Engineer: The target is a histidine phosphatase family protein from Gammaproteobacteria: MTDIWLVRHGEAAAAFDQDTDPPLSDLGREQATESAECLSRCVPDDARLLTSPKLRAIQTGEPFAALRKSALDIDRRFIELPSPGALTARKDWIQRVLKGRWSELPESVHDWQHDIVATIQAFQTPTVIFSHFLVINTVAAYMSGEDKVLQCLPANGSVHHLRVDEGSWQWVERGEMLQSV

The starting design is a 69-residue minibinder: QKNKDVKLTKEDEELIKLIEELGKDIFPGVKLSMKELINILFGDTLNDLYNDGIIDKDSLERFRKRYYN

Here is the predicted structure of the unmutated complex.
Amino acid sequence: MTDIWLVRHGEAAAAFDQDTDPPLSDLGREQATESAECLSRCVPDDARLLTSPKLRAIQTGEPFAALRKSALDIDRRFIELPSPGALTARKDWIQRVLKGRWSELPESVHDWQHDIVATIQAFQTPTVIFSHFLVINTVAAYMSGEDKVLQCLPANGSVHHLRVDEGSWQWVERGEMLQSV
Amino acid sequence: QKNKDVKLTKEDEELIKLIEELGKDIFPGVKLSMKELINILFGDTLNDLYNDGIIDKDSLERFRKRYYN
Repeated sequence: MTDIWLVRHGEAAAAFDQDTDPPLSDLGREQATESAECLSRCVPDDARLLTSPKLRAIQTGEPFAALRKSALDIDRRFIELPSPGALTARKDWIQRVLKGRWSELPESVHDWQHDIVATIQAFQTPTVIFSHFLVINTVAAYMSGEDKVLQCLPANGSVHHLRVDEGSWQWVERGEMLQSV
Repeated sequence: QKNKDVKLTKEDEELIKLIEELGKDIFPGVKLSMKELINILFGDTLNDLYNDGIIDKDSLERFRKRYYN
């Protein structure tokens, strides 16, 4: 039985002077502090701390890592689903992905999903993962058995706690969601 | 607060309209700000629009001032 916490990174800055990987905004830094306080109440002392390689995810994990005096290790398997660069292809991709079904997406998406699920299944230590919107959605889809891509709208900095026991995956507590109107 | 004074170009407005149409299509019944829409649709950052060549630096700065303050 292994406890896993998935965190959506805090809000990224629109930093004009950054190259391709902006840092957290001021709000994002507040969200990271709040995430760390949430994690400190429930995460055991021996937990591993993993992050996507994006600076916004790394910086979301830094407050909690500092509280625990723990390393924050990069794991590229928890990076957000890649998108095409050209606007026309990007529009079609966004609609195909976010309105679509996992089973109808390309093999590269299935490989991305499989790597995430297989990695989480293999953990034998409580693990915190600072990651992204669609990573949380693919875990939710795996757990629900539903094929639609968009399972939930996790808010920036939200903490989603699941428990894995011999291939049985259970939500312990879902994090904050973006408000439906 | 200077974001309300930022004048968008016609090209900027066409992209914003496209993003709003995508948001209505994908998230019916969900109220999301332009910032939230950009951040969900384009890899969690405004800078990805610039890095992918969808907007230039001037558009990036206008969108930052208009929507990210």

How does it sit?

Analyst: Every structure and binding effect here is computed, not measured. The binder's first helix lies along target Leu87 to Lys99, and the following loop reaches target Leu153 and Val181. Binder Ile40 to Phe42 rest against target Phe133, Ile94 and Arg90, while binder Asp44 pairs with target Arg8. The third and fourth helices meet the target loop spanning Ala14 to Pro22.

Engineer: Is it a worse binder after Leu22→Glu and Thr45→Gln?

Analyst: Yes, it is predicted to bind far worse. Leu22 sits against target Lys91 and Gln95, which glutamate only grazes. Gln45 gains a hydrogen bond to the target Thr20 backbone but loses threonine's contacts with target Ala12 and Arg56. Lost packing at either site could be responsible.

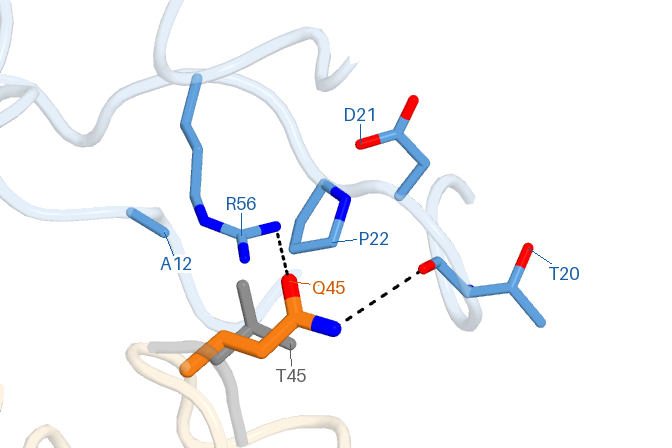
Thr45→Gln, with the old side chain gray, the new one orange, and target residues including Ala12, Thr20, Pro22 and Arg56 blue. Dashes in these pictures mark polar contacts in a single prediction; the text counts only contacts that most of the models share.

Engineer: Give a verdict on Lys7→Glu with Asp48→Glu: tighter, looser or the same?

Analyst: Tighter, by prediction, so this becomes the parent sequence. Position 7 has no lasting target contact either way, and position 48 goes from brushing target Thr20 to brushing Arg90. These contacts don't explain the gain.

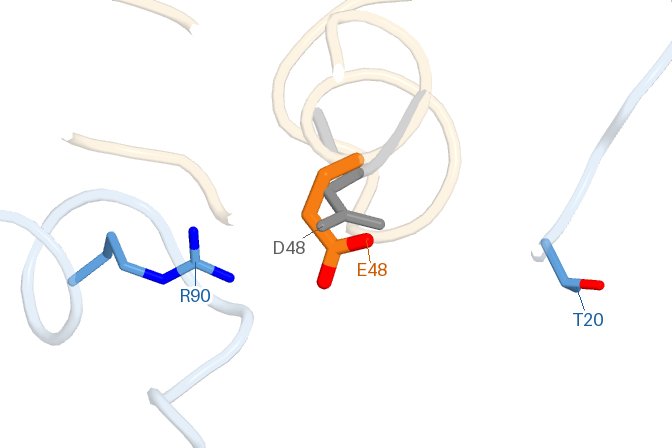
Asp48→Glu beside target Thr20 and Arg90.

Engineer: I'm thinking about Val30→Tyr and Lys35→Pro. Worth it?

Analyst: Probably, yes. A gain is predicted, and both carry forward. Valine only skims target Leu153 and Ser180, whereas the larger tyrosine lies against both, plus Leu178 and Gln179. Pro35 gives up a salt bridge to target Glu11. Meanwhile, binder Glu36 and Asn39 replace Asp44 at target Arg8. The ring's packing plausibly helps, but its effect isn't isolated.

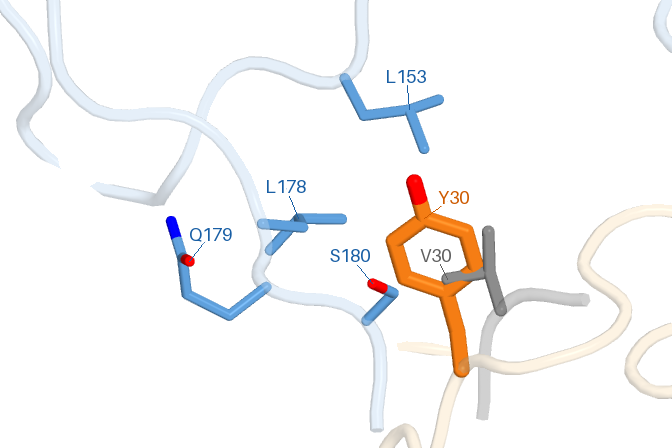
Val30→Tyr with target Leu153, Leu178, Gln179 and Ser180.

Engineer: Does Asp25→Gln with Asn47→Lys bind worse than the parent sequence?

Analyst: Yes, modelled binding is worse. Position 25 trades a salt bridge with target Lys99 for a hydrogen bond to Gln95. Asn47 hydrogen-bonds to the target backbone at Ala15, Asp17 and Asp19, while lysine bonds at Asp17 and Thr20. The short amide may fit that loop better.

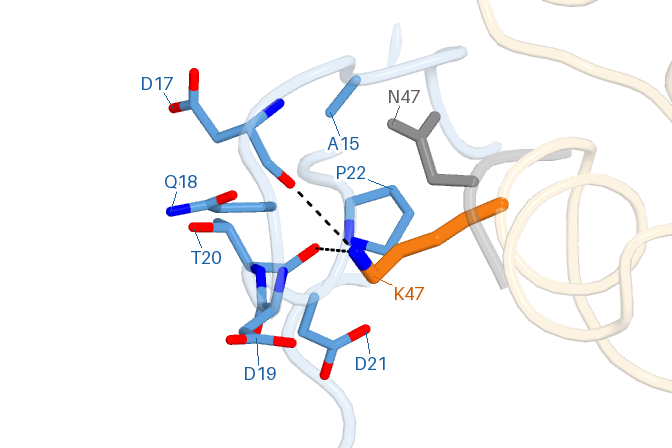
Asn47→Lys near target Ala15, Asp17, Asp19 and Thr20.

Engineer: Your verdict on Lys31→Phe and Asn39→Ile?

Analyst: Much looser, as modelled. Phe31 makes fuller contact with target Val181 than lysine does, but isoleucine's side chain cannot keep Asn39's hydrogen bond to target Arg8. Binder Leu46 and Tyr68 also lose packing, so the cost may extend beyond that bond.

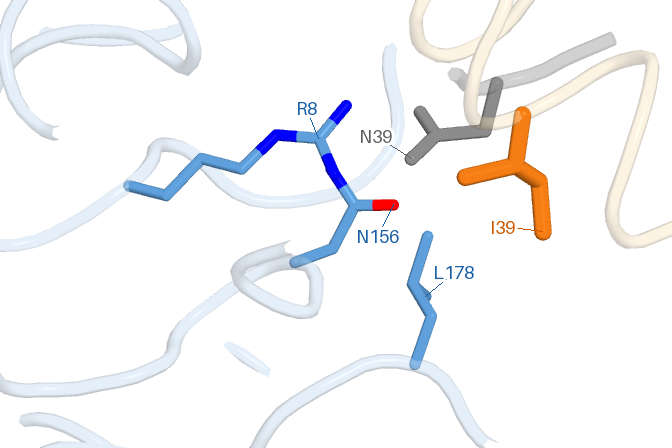
Asn39→Ile near target Arg8, Asn156 and Leu178, with the old binder laid onto the new pose.

Engineer: Is Glu36→Pro worth making?

Analyst: Probably not; binding is predicted to fall sharply. The salt bridge to target Arg8 disappears, as does binder Asn39's bond to it, although binder Asp44 returns there. Proline also lacks a backbone hydrogen-bond donor and may distort the second helix.

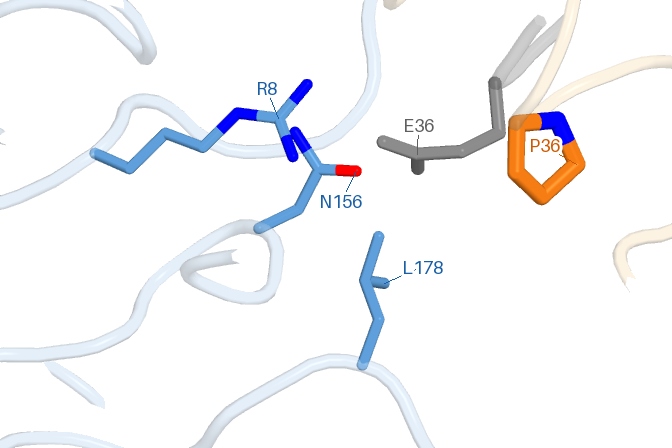
Glu36→Pro with target Arg8, Asn156 and Leu178.

Engineer: Is binding worse after Glu48→Gln?

Analyst: No, it is predicted to be about the same, and the parent sequence stays. By now Glu48 forms salt bridges with target Lys54 and Arg56, while glutamine finds no stable partner. Those bridges apparently add little overall.

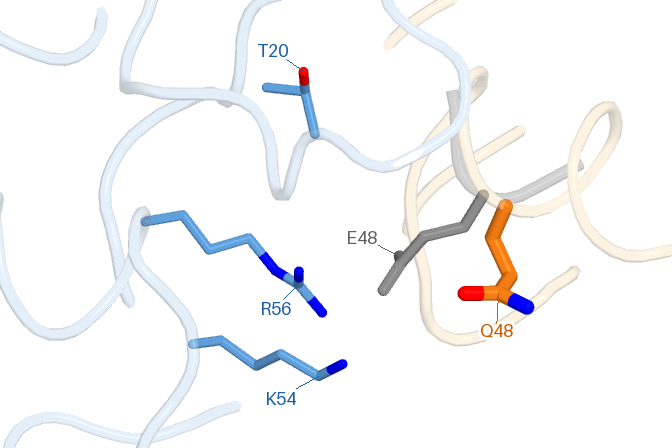
Glu48→Gln near target Thr20, Lys54 and Arg56.

Engineer: Tyr30→Glu with Asn47→Asp: tighter, looser or the same?

Analyst: Far looser in the prediction, with no reliable placement of the binder. I infer two possible costs: glutamate removes the ring lying against target Leu153 and Leu178, and aspartate cannot donate asparagine's hydrogen bonds to the target backbone.

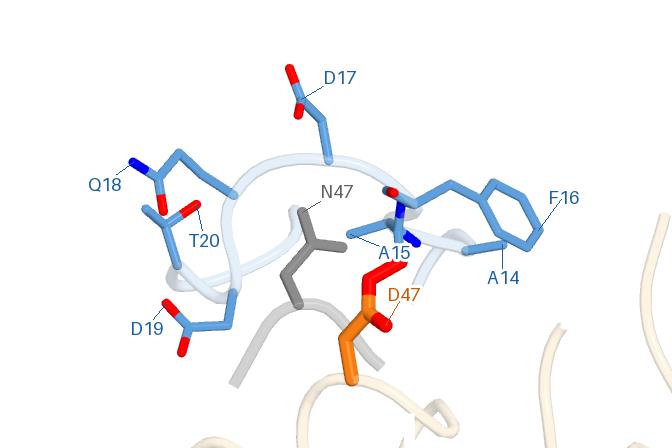
Asn47→Asp near target Ala15, Asp17 and Asp19.

Engineer: Would Tyr30→Trp with Phe42→Met pay off?

Analyst: Probably not; a large drop is expected. Tryptophan keeps tyrosine's target partners. Methionine stays against target Arg90 but loses Phe42's packing with Ile94 and its backbone bond to target Ser83. That points toward position 42, without clearing the bulkier tryptophan.

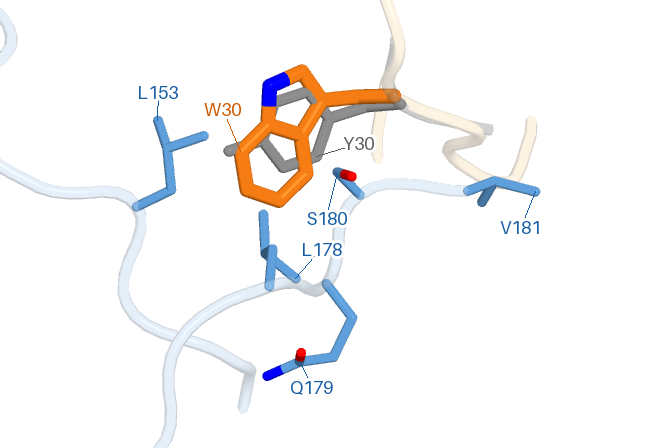
Tyr30→Trp with target Leu153 and Leu178 through Val181.

Engineer: Is the variant with Tyr30→Glu and Ile54→Lys a worse binder?

Analyst: Yes, far worse by prediction, and its position is too uncertain to read contacts. In the parent sequence, Tyr30 covers target Leu153 and Leu178, and Ile54 meets target Leu87. Charged groups probably suit those greasy surfaces poorly.

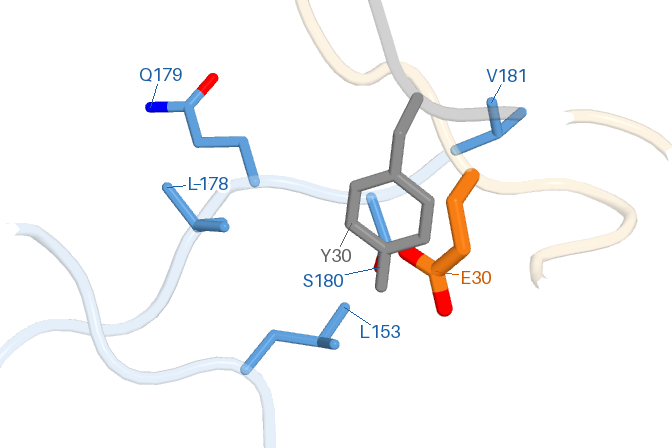
Tyr30→Glu with target Leu153 and Leu178 through Val181.

Engineer: What's the verdict on Asn39→Asp and Ile54→Phe?

Analyst: Looser, as computed. Yet Asp39 turns a hydrogen bond with target Arg8 into a salt bridge, and Phe54 extends beyond target Leu87 to Gly85, Ala86 and Arg90. The contacts don't account for the loss; a busier interface need not be a better one.

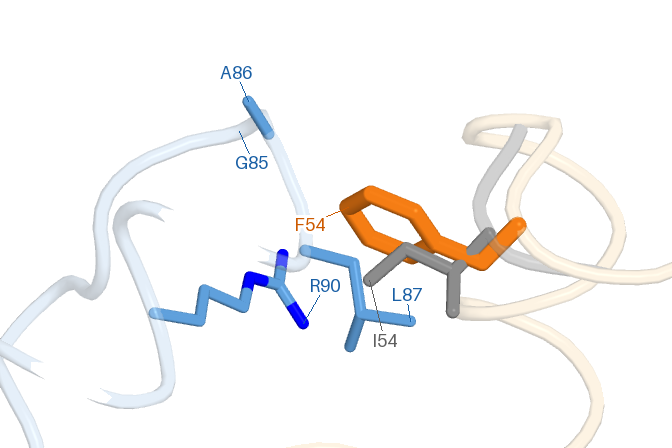
Ile54→Phe beside target Gly85, Ala86, Leu87 and Arg90.

Engineer: I'm considering Asp44→Glu. Worth it?

Analyst: Probably, yes. Binding is predicted to improve, and this variant becomes the parent sequence. Both acids form a salt bridge with target Arg90, while binder Lys31 gains contact with target Val181, and binder Asn47 with target Ala14. The extra carbon may preserve the bridge while letting the binder settle more comfortably.

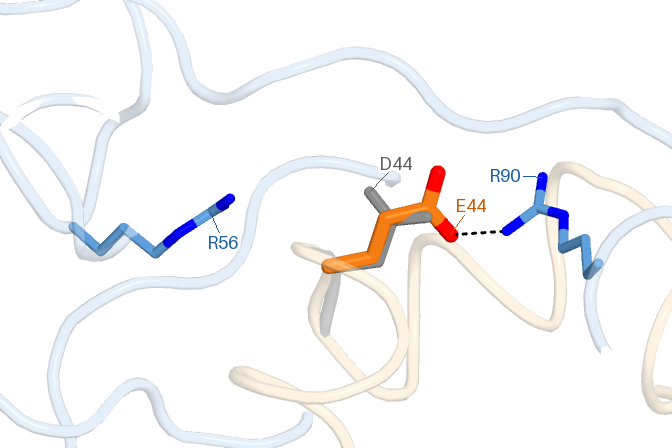
Asp44→Glu with target Arg56 and Arg90.

Engineer: Do Leu15→Ala and Asp52→Phe make it worse?

Analyst: Yes, predicted binding is much worse. Alanine no longer reaches target Leu87 as leucine does. Phe52 still lies against target Arg90 but cannot form aspartate's salt bridge. Either loss could matter.

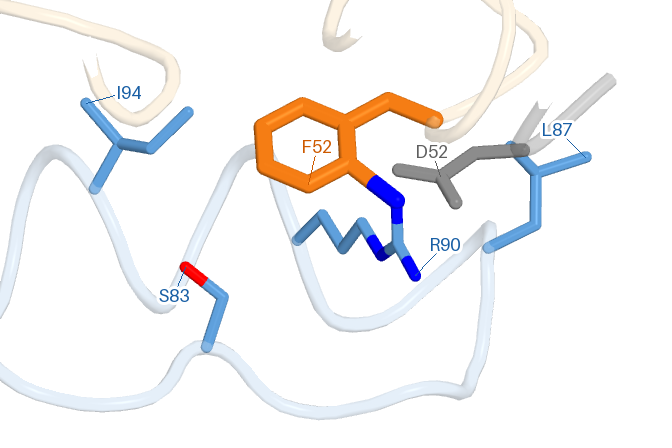
Asp52→Phe near target Leu87 and Arg90, with the old binder laid onto the new pose.

Engineer: Tighter, looser or the same for Tyr30→Glu with Asn47→Gln?

Analyst: Much looser, by prediction, with no dependable bound arrangement. Glutamine keeps the amide that Asn47 offers the target Ala15 and Asp19 backbone, though on a longer stem. Every variant containing Glu30 fares this way, which implicates that substitution, but it never appears alone.

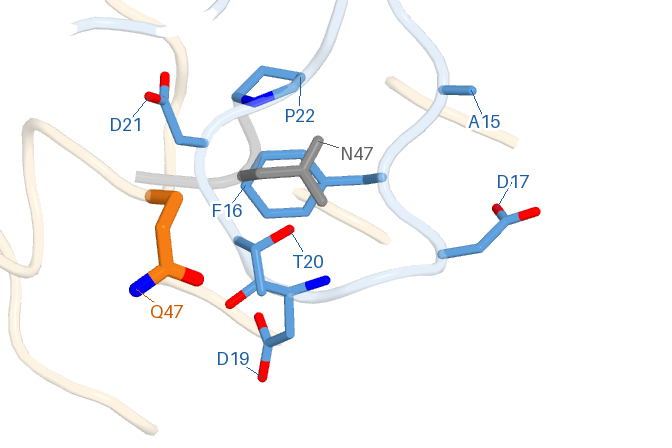
Asn47→Gln near target Ala15, Asp19, Thr20 and Pro22.

Engineer: Are Glu36→Met and Phe42→Asp worthwhile?

Analyst: Probably not; a steep fall is predicted, and the binder cannot be placed with confidence. Glu36 now only grazes the target, whereas Phe42 nestles against target Arg90 and Ile94. Replacing that ring with a small charged group seems the likelier cause.

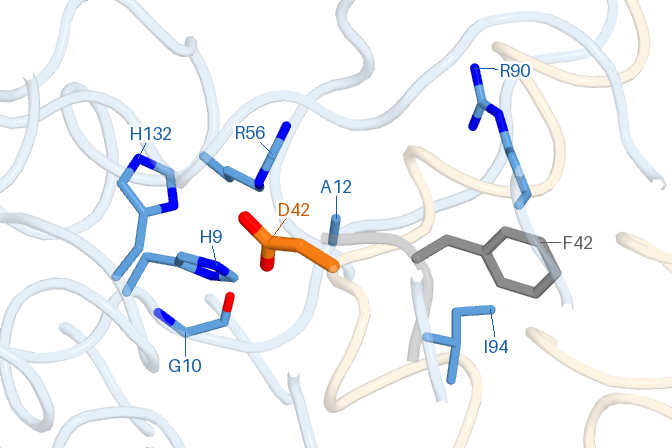
Phe42→Asp near target Arg56, Arg90 and Ile94, with the variant laid onto the earlier design's pose.

Engineer: Is it a worse binder after Ile54→Thr and Arg64→Val?

Analyst: Yes, it is expected to bind worse. Thr54 keeps target Leu87 but swaps packing against Arg90 for a hydrogen bond. Val64 keeps arginine's partners, target Ala14 and Phe16, and adds Ala15, which binder Asn47 stops packing against. These small shifts leave the cause unclear.

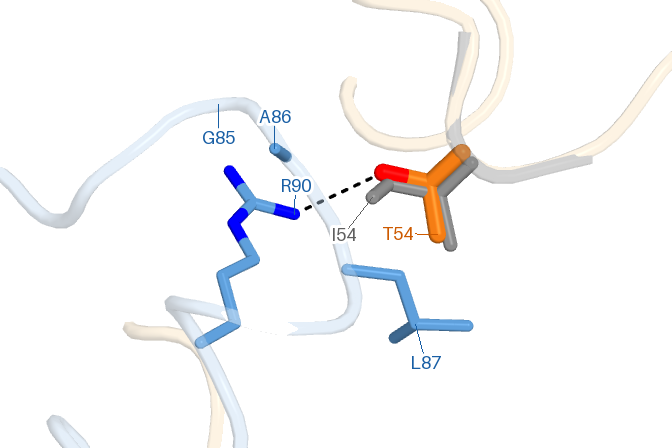
Ile54→Thr beside target Gly85, Ala86, Leu87 and Arg90.

Engineer: Which design comes out best?

Analyst: The one carrying Lys7→Glu, Val30→Tyr, Lys35→Pro, Asp44→Glu and Asp48→Glu. Its interface is confidently modelled, and it is predicted to bind far better than the start: QKNKDVELTKEDEELIKLIEELGKDIFPGYKLSMPELINILFGETLNELYNDGIIDKDSLERFRKRYYN

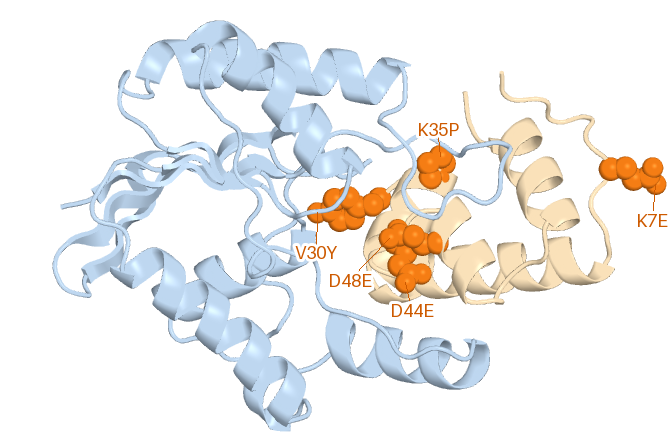
The whole final complex, with the target pale blue, the binder pale orange and side chains that differ from the start as orange spheres.

Engineer: So what does this target want from a binder?

Analyst: The predictions favor aromatic packing from Tyr30 against target Leu153 and Leu178 to Ser180, and from Phe42 against target Arg90 and Ile94. They also favor keeping aliphatic binder Leu15, Leu22 and Ile54 along the target helix from Leu87 to Gln95.

For polar contacts, they favor acids at binder positions 44 and 52 facing target Arg90, with glutamate preferred at 44, and Asp25 facing target Lys99. Short amides suit position 39, beside target Arg8, and position 47, along the target backbone at Ala15 and Asp19. The charge at binder position 48 appears dispensable.

They disfavor proline at binder position 36, charges at 22, 30, 42 or 54, and extra bulk added just to gain contacts. Only the preferences at 36, 44 and 48 rest on single substitutions; the others are inferred from pairs.